Nanobody substitutions against a YCII-related domain-containing protein

The target is a YCII-related domain-containing protein from Actinomycetes: MALFAVTYRYEAEQTAEREANKPAHRAWLQARVADGEILTVGPFLDGSGALLLVESDDDESARALVSRDPHCVEGMVSEVVVRPWTPVFGLLAEGH

The starting nanobody, numbered sequentially along its chain, is: QLQLVETGGGLVKPGGSLRLSCVVSGFRFRFGAMAWVRQAPGKELEWVSSIADKRKFIYYEDSVKGRFTISTDNAKNTLYLQMSSLKPEDTAVYYCARLLRANPEYVIMHWGQGTQVTVSS

Every structure and change in binding described here is a computed prediction, and none has been measured.

Provided F31R is present, the binder's hold on the target is predicted to loosen. Phe31 in CDR1 rests against the target's Glu13 and Gln14, and with arginine there the complex cannot be modelled reliably. A positive charge looks reasonable beside a glutamate, but the flat ring probably offers packing that arginine cannot replace.

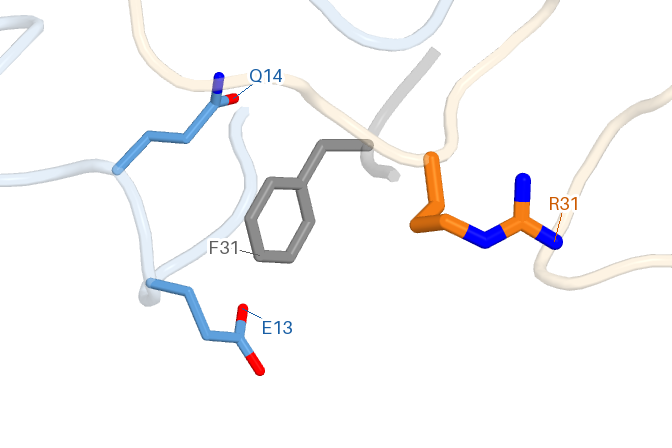
F31R beside target Glu13 and Gln14, with the old side chain gray, the new one orange and target residues blue. Dashes in these pictures mark polar contacts in a single prediction; the text goes by what most predictions agree on, which may be fewer bonds.

The thing to know about M109S is that it weakens the predicted interaction. Met109 in CDR3 lies across the target's Ser67, Cys72 and Val73, whereas the mutant has no convincing docking position. Serine is presumably too short and polar to cover this largely nonpolar patch.

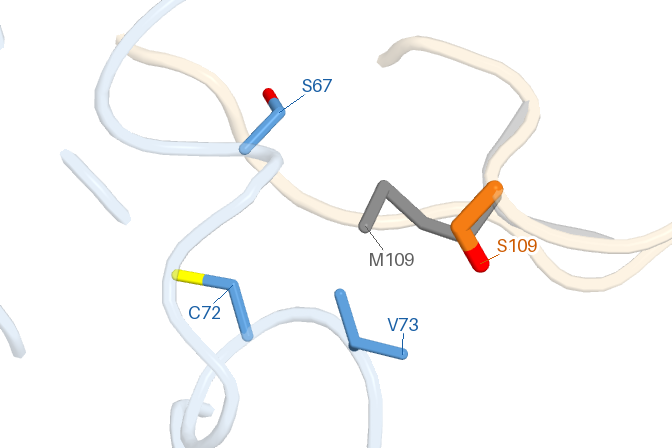
M109S with target Ser67, Cys72 and Val73.

If R28T is made, the binder is expected to bind better, and this mutant becomes the baseline. Arg28 in CDR1 forms a salt bridge with target Glu17 and a hydrogen bond to the backbone of target Glu13, while threonine has no persistent partner. Losing those contacts does not explain the gain, though a long, flexible side chain may be costly to hold in place.

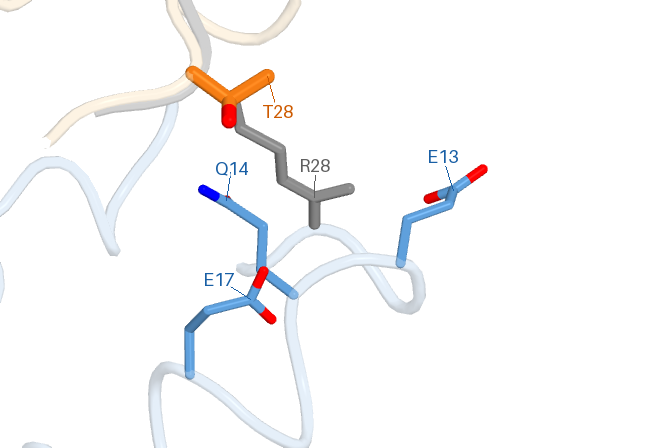
R28T with target Glu13, Gln14 and Glu17.

The R101H mutant is one to drop, with far worse predicted binding. Arg101 in CDR3 lies against target Glu79, pairs with its charge and makes a main-chain hydrogen bond with target Val80. With histidine, the binder's placement becomes uncertain. A shorter, mostly neutral ring is probably a poor partner for that glutamate.

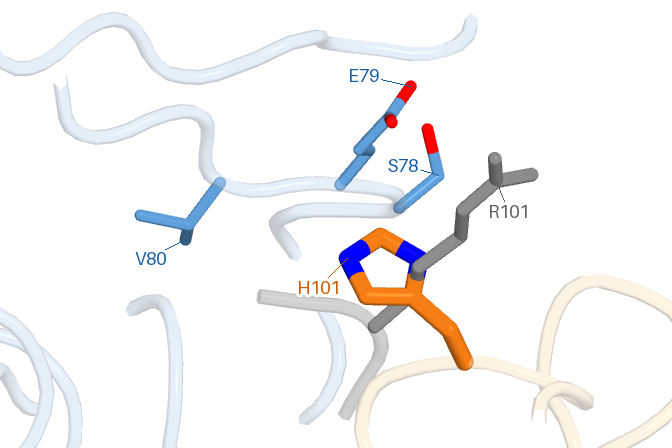
R101H with target Ser78, Glu79 and Val80.

My reading of the prediction is that F31P greatly weakens binding. In this baseline the binder's Phe31 touches target Glu11, Glu13 and Gln14, and the mutant yields no trustworthy complex. Proline removes the aromatic surface and also restricts the backbone, which may distort CDR1.

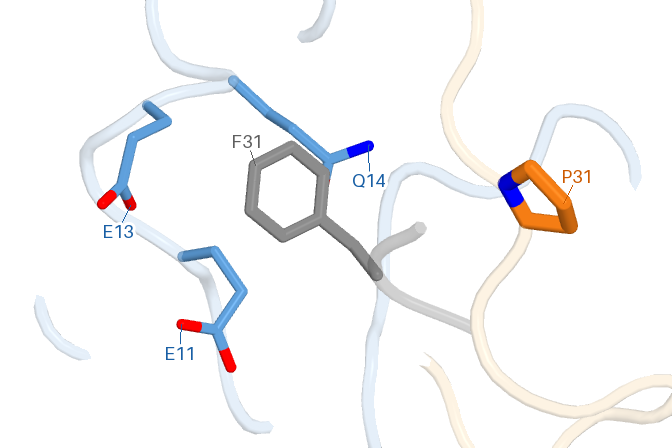
F31P with target Glu11, Glu13 and Gln14.

L100Y appears to impair modelled binding severely. Leu100 in CDR3 fits among the target's Ser67, Cys72 and Val80, and no dependable arrangement emerges with tyrosine. I suspect this space between helix and strand suits a medium aliphatic group and cannot take a long ring with a hydroxyl.

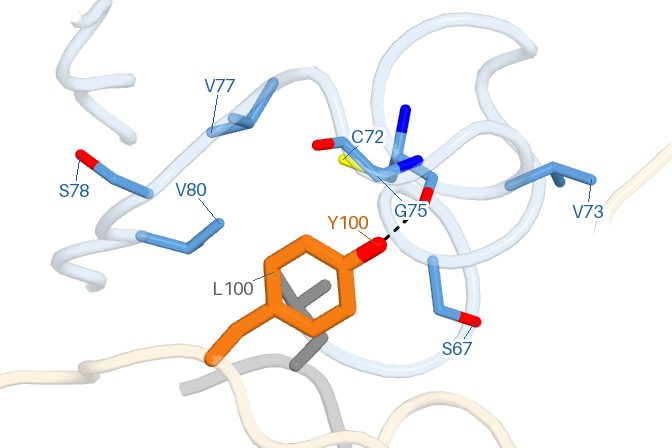
L100Y among target residues including Ser67, Cys72 and Val80.

With N103M present, the binder's computed hold loosens. Asn103 in CDR3 bonds backbone to backbone with target Val80, and the mutant cannot be placed with assurance. Methionine has the same backbone groups, so that bond alone does not explain the loss. Asparagine may help the loop adopt the shape that presents them.

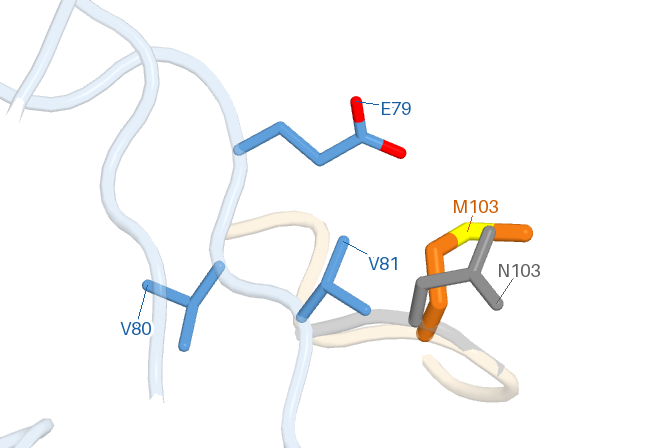
N103M with target Glu79, Val80 and Val81.

The main point about V107E is that it sharply weakens the predicted interaction. Val107 in CDR3 only grazes target Ser67, yet glutamate leaves the binding geometry unresolved. So slight a contact hardly accounts for this, and valine may instead support the loop itself.

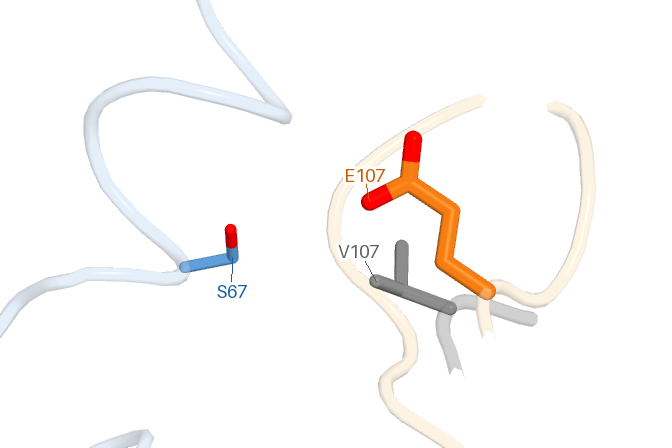
V107E with target Ser67.

Make A102I, and the binder is predicted to bind better. Ala102 in CDR3 contacts only Arg63 on the target, while isoleucine also reaches Ser67 and Val80. The larger hydrophobic group seems to fill space between helix and strand that alanine leaves empty. It joins R28T in the baseline.

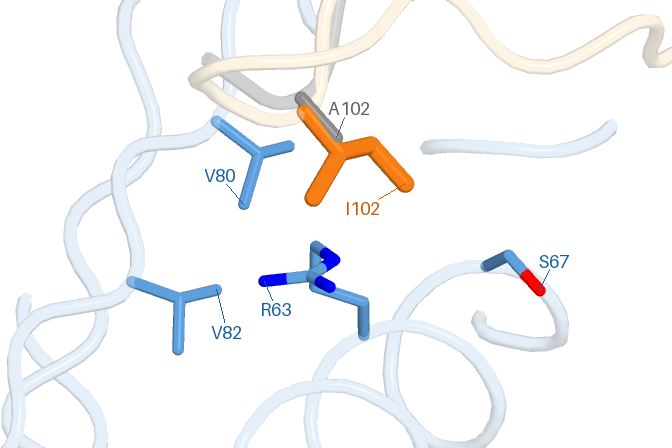
A102I with target Arg63, Ser67, Val80 and Val82.

The G32N mutant brings no real gain or loss in computed binding. Gly32 in CDR1 has no lasting contact with the target, and asparagine merely brushes the target's Gln14 and Gly75. That is apparently too little to matter, and the baseline keeps glycine.

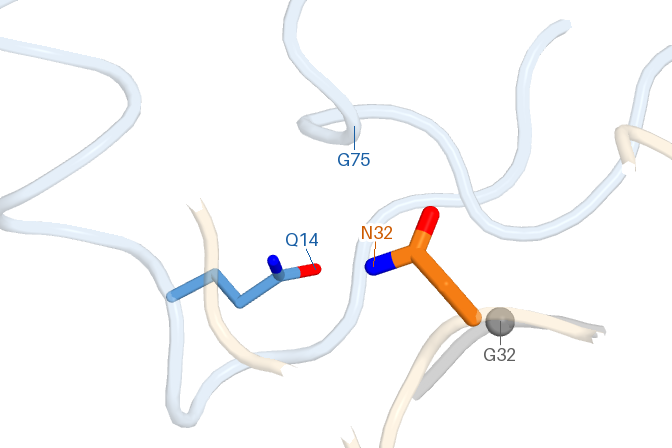
G32N with target Gln14 and Gly75.

My expectation from the model is that R55G, R101K and P104G together strengthen binding, and all three are carried forward. Position 55 in CDR2 makes no sustained target contact before or after. In CDR3, Lys101 keeps the packing against target Glu79 and the main-chain bond to Val80 but lacks arginine's salt bridge. A light touch from Pro104 on target Arg63 gives way to one from Gly104 on target Glu79.

Nearby, the binder's Asn103 shifts its packing from target Val81 to Val82, its Ile102 leaves target Ser67, and its Glu105 loses a salt bridge to target Arg63. The loop may be settling into a more comfortable position, but no single substitution can take the credit.

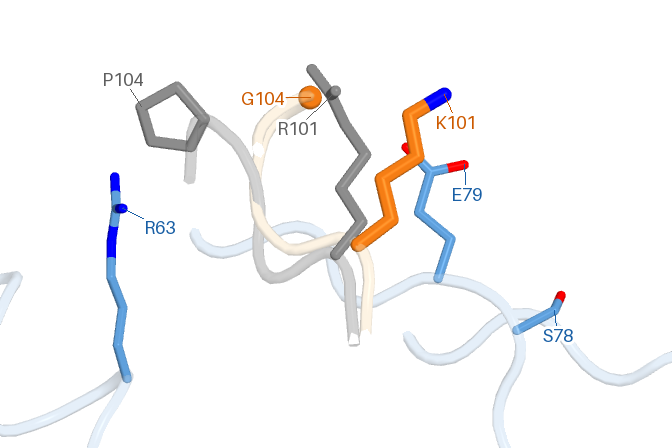
R101K and P104G with target Arg63, Ser78 and Glu79.

G32N, made on this baseline, appears to improve predicted binding and is kept. Where glycine offers no stable contact, the binder's Asn32 now sits against target Gly75 and hydrogen-bonds to its backbone. The binder's Thr28 also gains a hydrogen bond to target Glu17. The preceding substitutions may have changed how CDR1 meets the target, bringing the amide within bonding reach.

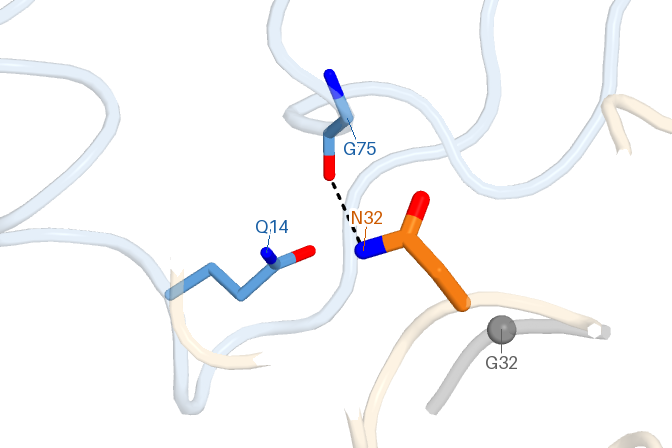
G32N beside target Gln14 and Gly75.

Once I102N is present, the binder's hold is predicted to loosen considerably. Its Ile102 contacts target Arg63 and Val80, and asparagine retains only Arg63. The binder's Leu100 also trades target Cys72 for Glu79. A polar amide probably suits the valine surface poorly and unsettles the neighbouring packing.

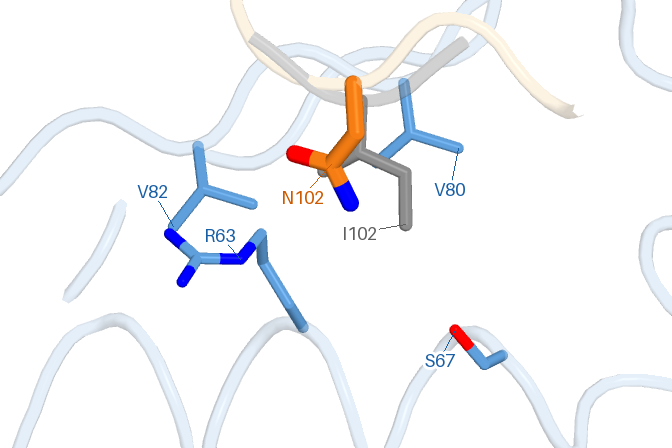
I102N with target Arg63, Ser67, Val80 and Val82.

The thing to know about F57E is that it leaves the modelled interaction essentially alone. Neither phenylalanine nor glutamate at this CDR2 position engages the target consistently, which probably explains why so large a chemical change is tolerated. The baseline keeps Phe57.

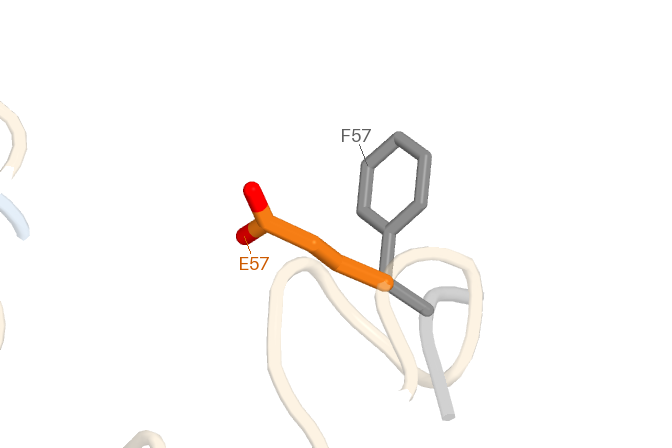
F57E, with no target residue near enough to be drawn.

If K101Y is made, the binder is expected to bind worse. Like lysine, tyrosine lies against target Glu79 and preserves the main-chain bond to Val80, so the contacts do not separate them. Taken with the histidine result, this suggests a preference for a flexible, positive side chain near the glutamate, even without a salt bridge.

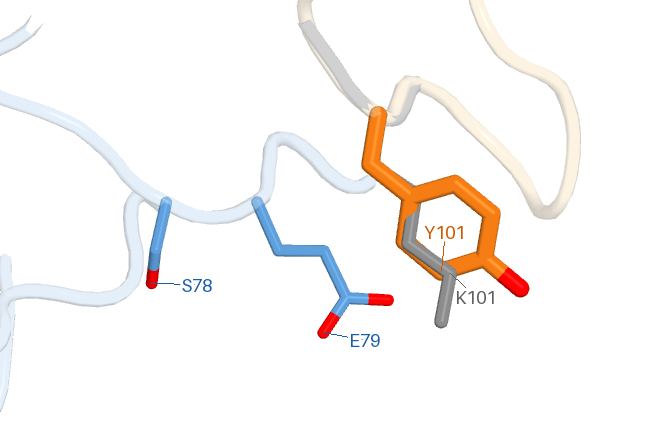
K101Y with target Ser78 and Glu79.

The mutant combining N32T, K54M and I102E is one to discard, as its predicted binding is far worse. The binder's Thr32 loses the hydrogen bond to target Gly75 and only skims it, and Met54 in CDR2 gives up lysine's salt bridge to target Glu13. Its Glu102 stays against target Arg63 and gains a salt bridge there, but loses Val80.

In CDR1, Thr28 exchanges target Glu17 for the Glu74 backbone and Met76, Arg30 pairs with target Glu17, and Phe31 comes away from target Glu11 and Glu13. The new salt bridges apparently fail to make up for the losses, though the blame cannot be divided among the substitutions.

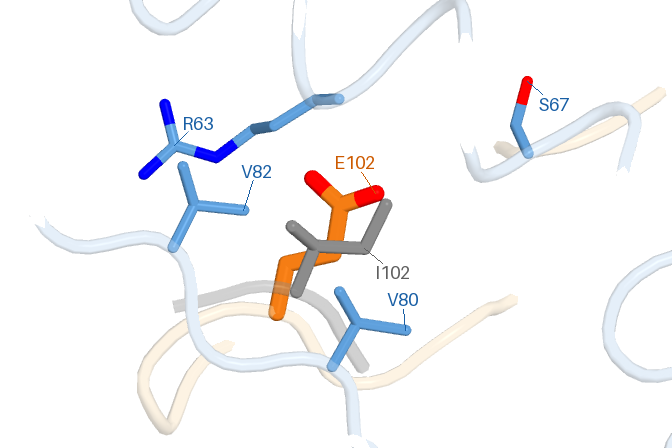
I102E with target Arg63, Ser67, Val80 and Val82.

My guess, going by the prediction, is that F29V strengthens binding, and it enters the baseline. Neither side chain at this CDR1 position holds a target contact. The only new feature is that the binder's Asp53 approaches target Glu11, a pairing of like charges that would not explain a gain. The smaller residue may help through the internal packing of the loop.

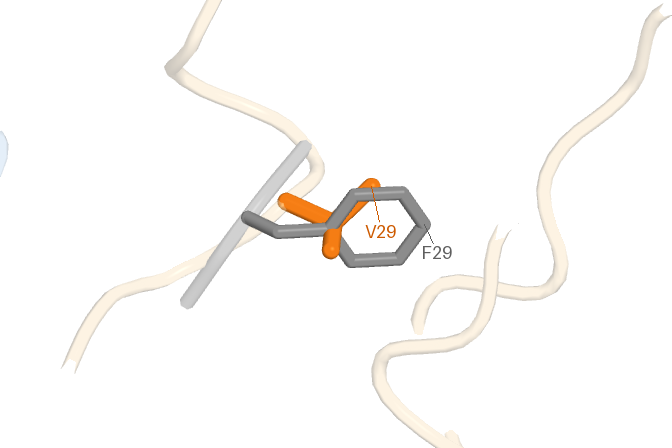
F29V, with no target residue close enough to show.

F31K, N32K and K54Y together appear to impair computed binding badly. The binder's Lys31 forms a salt bridge with target Glu17 in place of the ring's packing on Glu13 and Gln14. Its Lys32 still meets target Gly75 but lacks the hydrogen bond, and its Tyr54 only grazes target Glu13, where lysine pairs with both Glu11 and Glu13.

The binder's Thr28 also loses its bond to target Glu17. On the other side of the balance, its Asp53 moves clear of target Glu11, and its Leu100 and Met109 pick up target Val77 and Cys72, respectively. These changes seem too little to compensate, and no one substitution can be singled out.

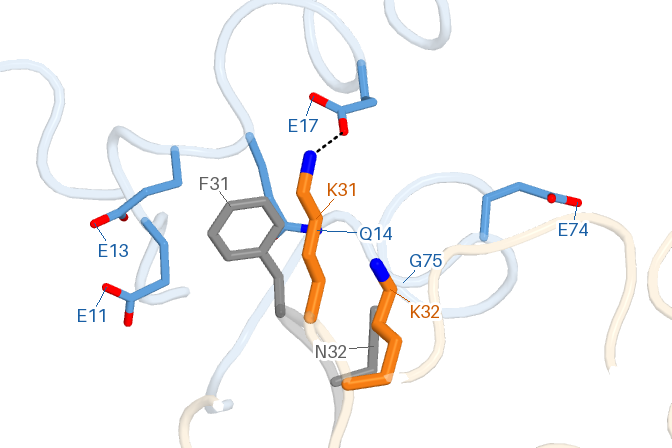
F31K and N32K with target residues including Glu13, Gln14, Glu17 and Gly75.

The best design overall carries R28T, F29V, G32N, R55G, R101K, A102I and P104G. Its interface is modelled with confidence, and it is predicted to bind far better than the start.

Its sequence is: QLQLVETGGGLVKPGGSLRLSCVVSGFTVRFNAMAWVRQAPGKELEWVSSIADKGKFIYYEDSVKGRFTISTDNAKNTLYLQMSSLKPEDTAVYYCARLLKINGEYVIMHWGQGTQVTVSS

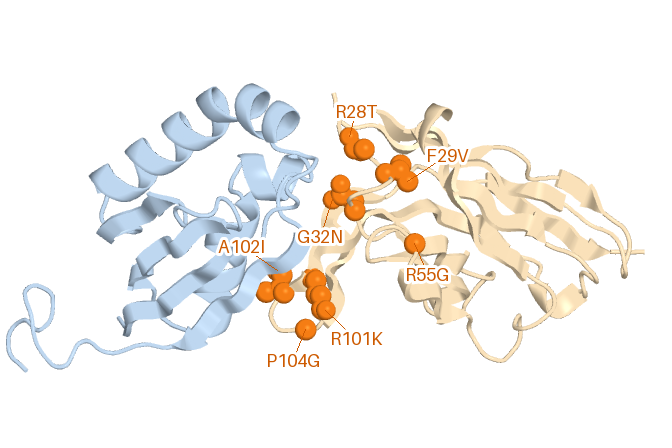
The whole final complex, with the target pale blue, the binder pale orange and side chains that differ from the start as orange spheres.

The predictions favor a CDR3 that bonds to the target's strand through the backbones of residues 101 and 103 and lays hydrophobic side chains beside it. That means leucine at 100 against target Cys72 and Val80, isoleucine at 102 against target Arg63 and Val80, and methionine at 109 by target Ser67. Binder position 101 does best with lysine or arginine near target Glu79, and 103 prefers asparagine to methionine. The binder's Arg98 and His110 add hydrogen bonds to the target backbone around Val73, though neither is varied here.

Around the target's loops, the favored binder has Phe31 against target Glu13 and Gln14, and Asn32 bonded to target Gly75 when the rest of the design lets it reach. It prefers the smaller threonine and valine at 28 and 29. It also keeps Lys54 by target Glu11 and Glu13, although that lysine is replaced only in combinations.

On the binder, the predictions argue against arginine or proline at 31, the aromatic rings tried at 100 and 101, and polar or acidic replacements at 102, 107 and 109. They also give little reason to pursue a salt bridge at the expense of close packing or a hydrogen bond to the target's backbone.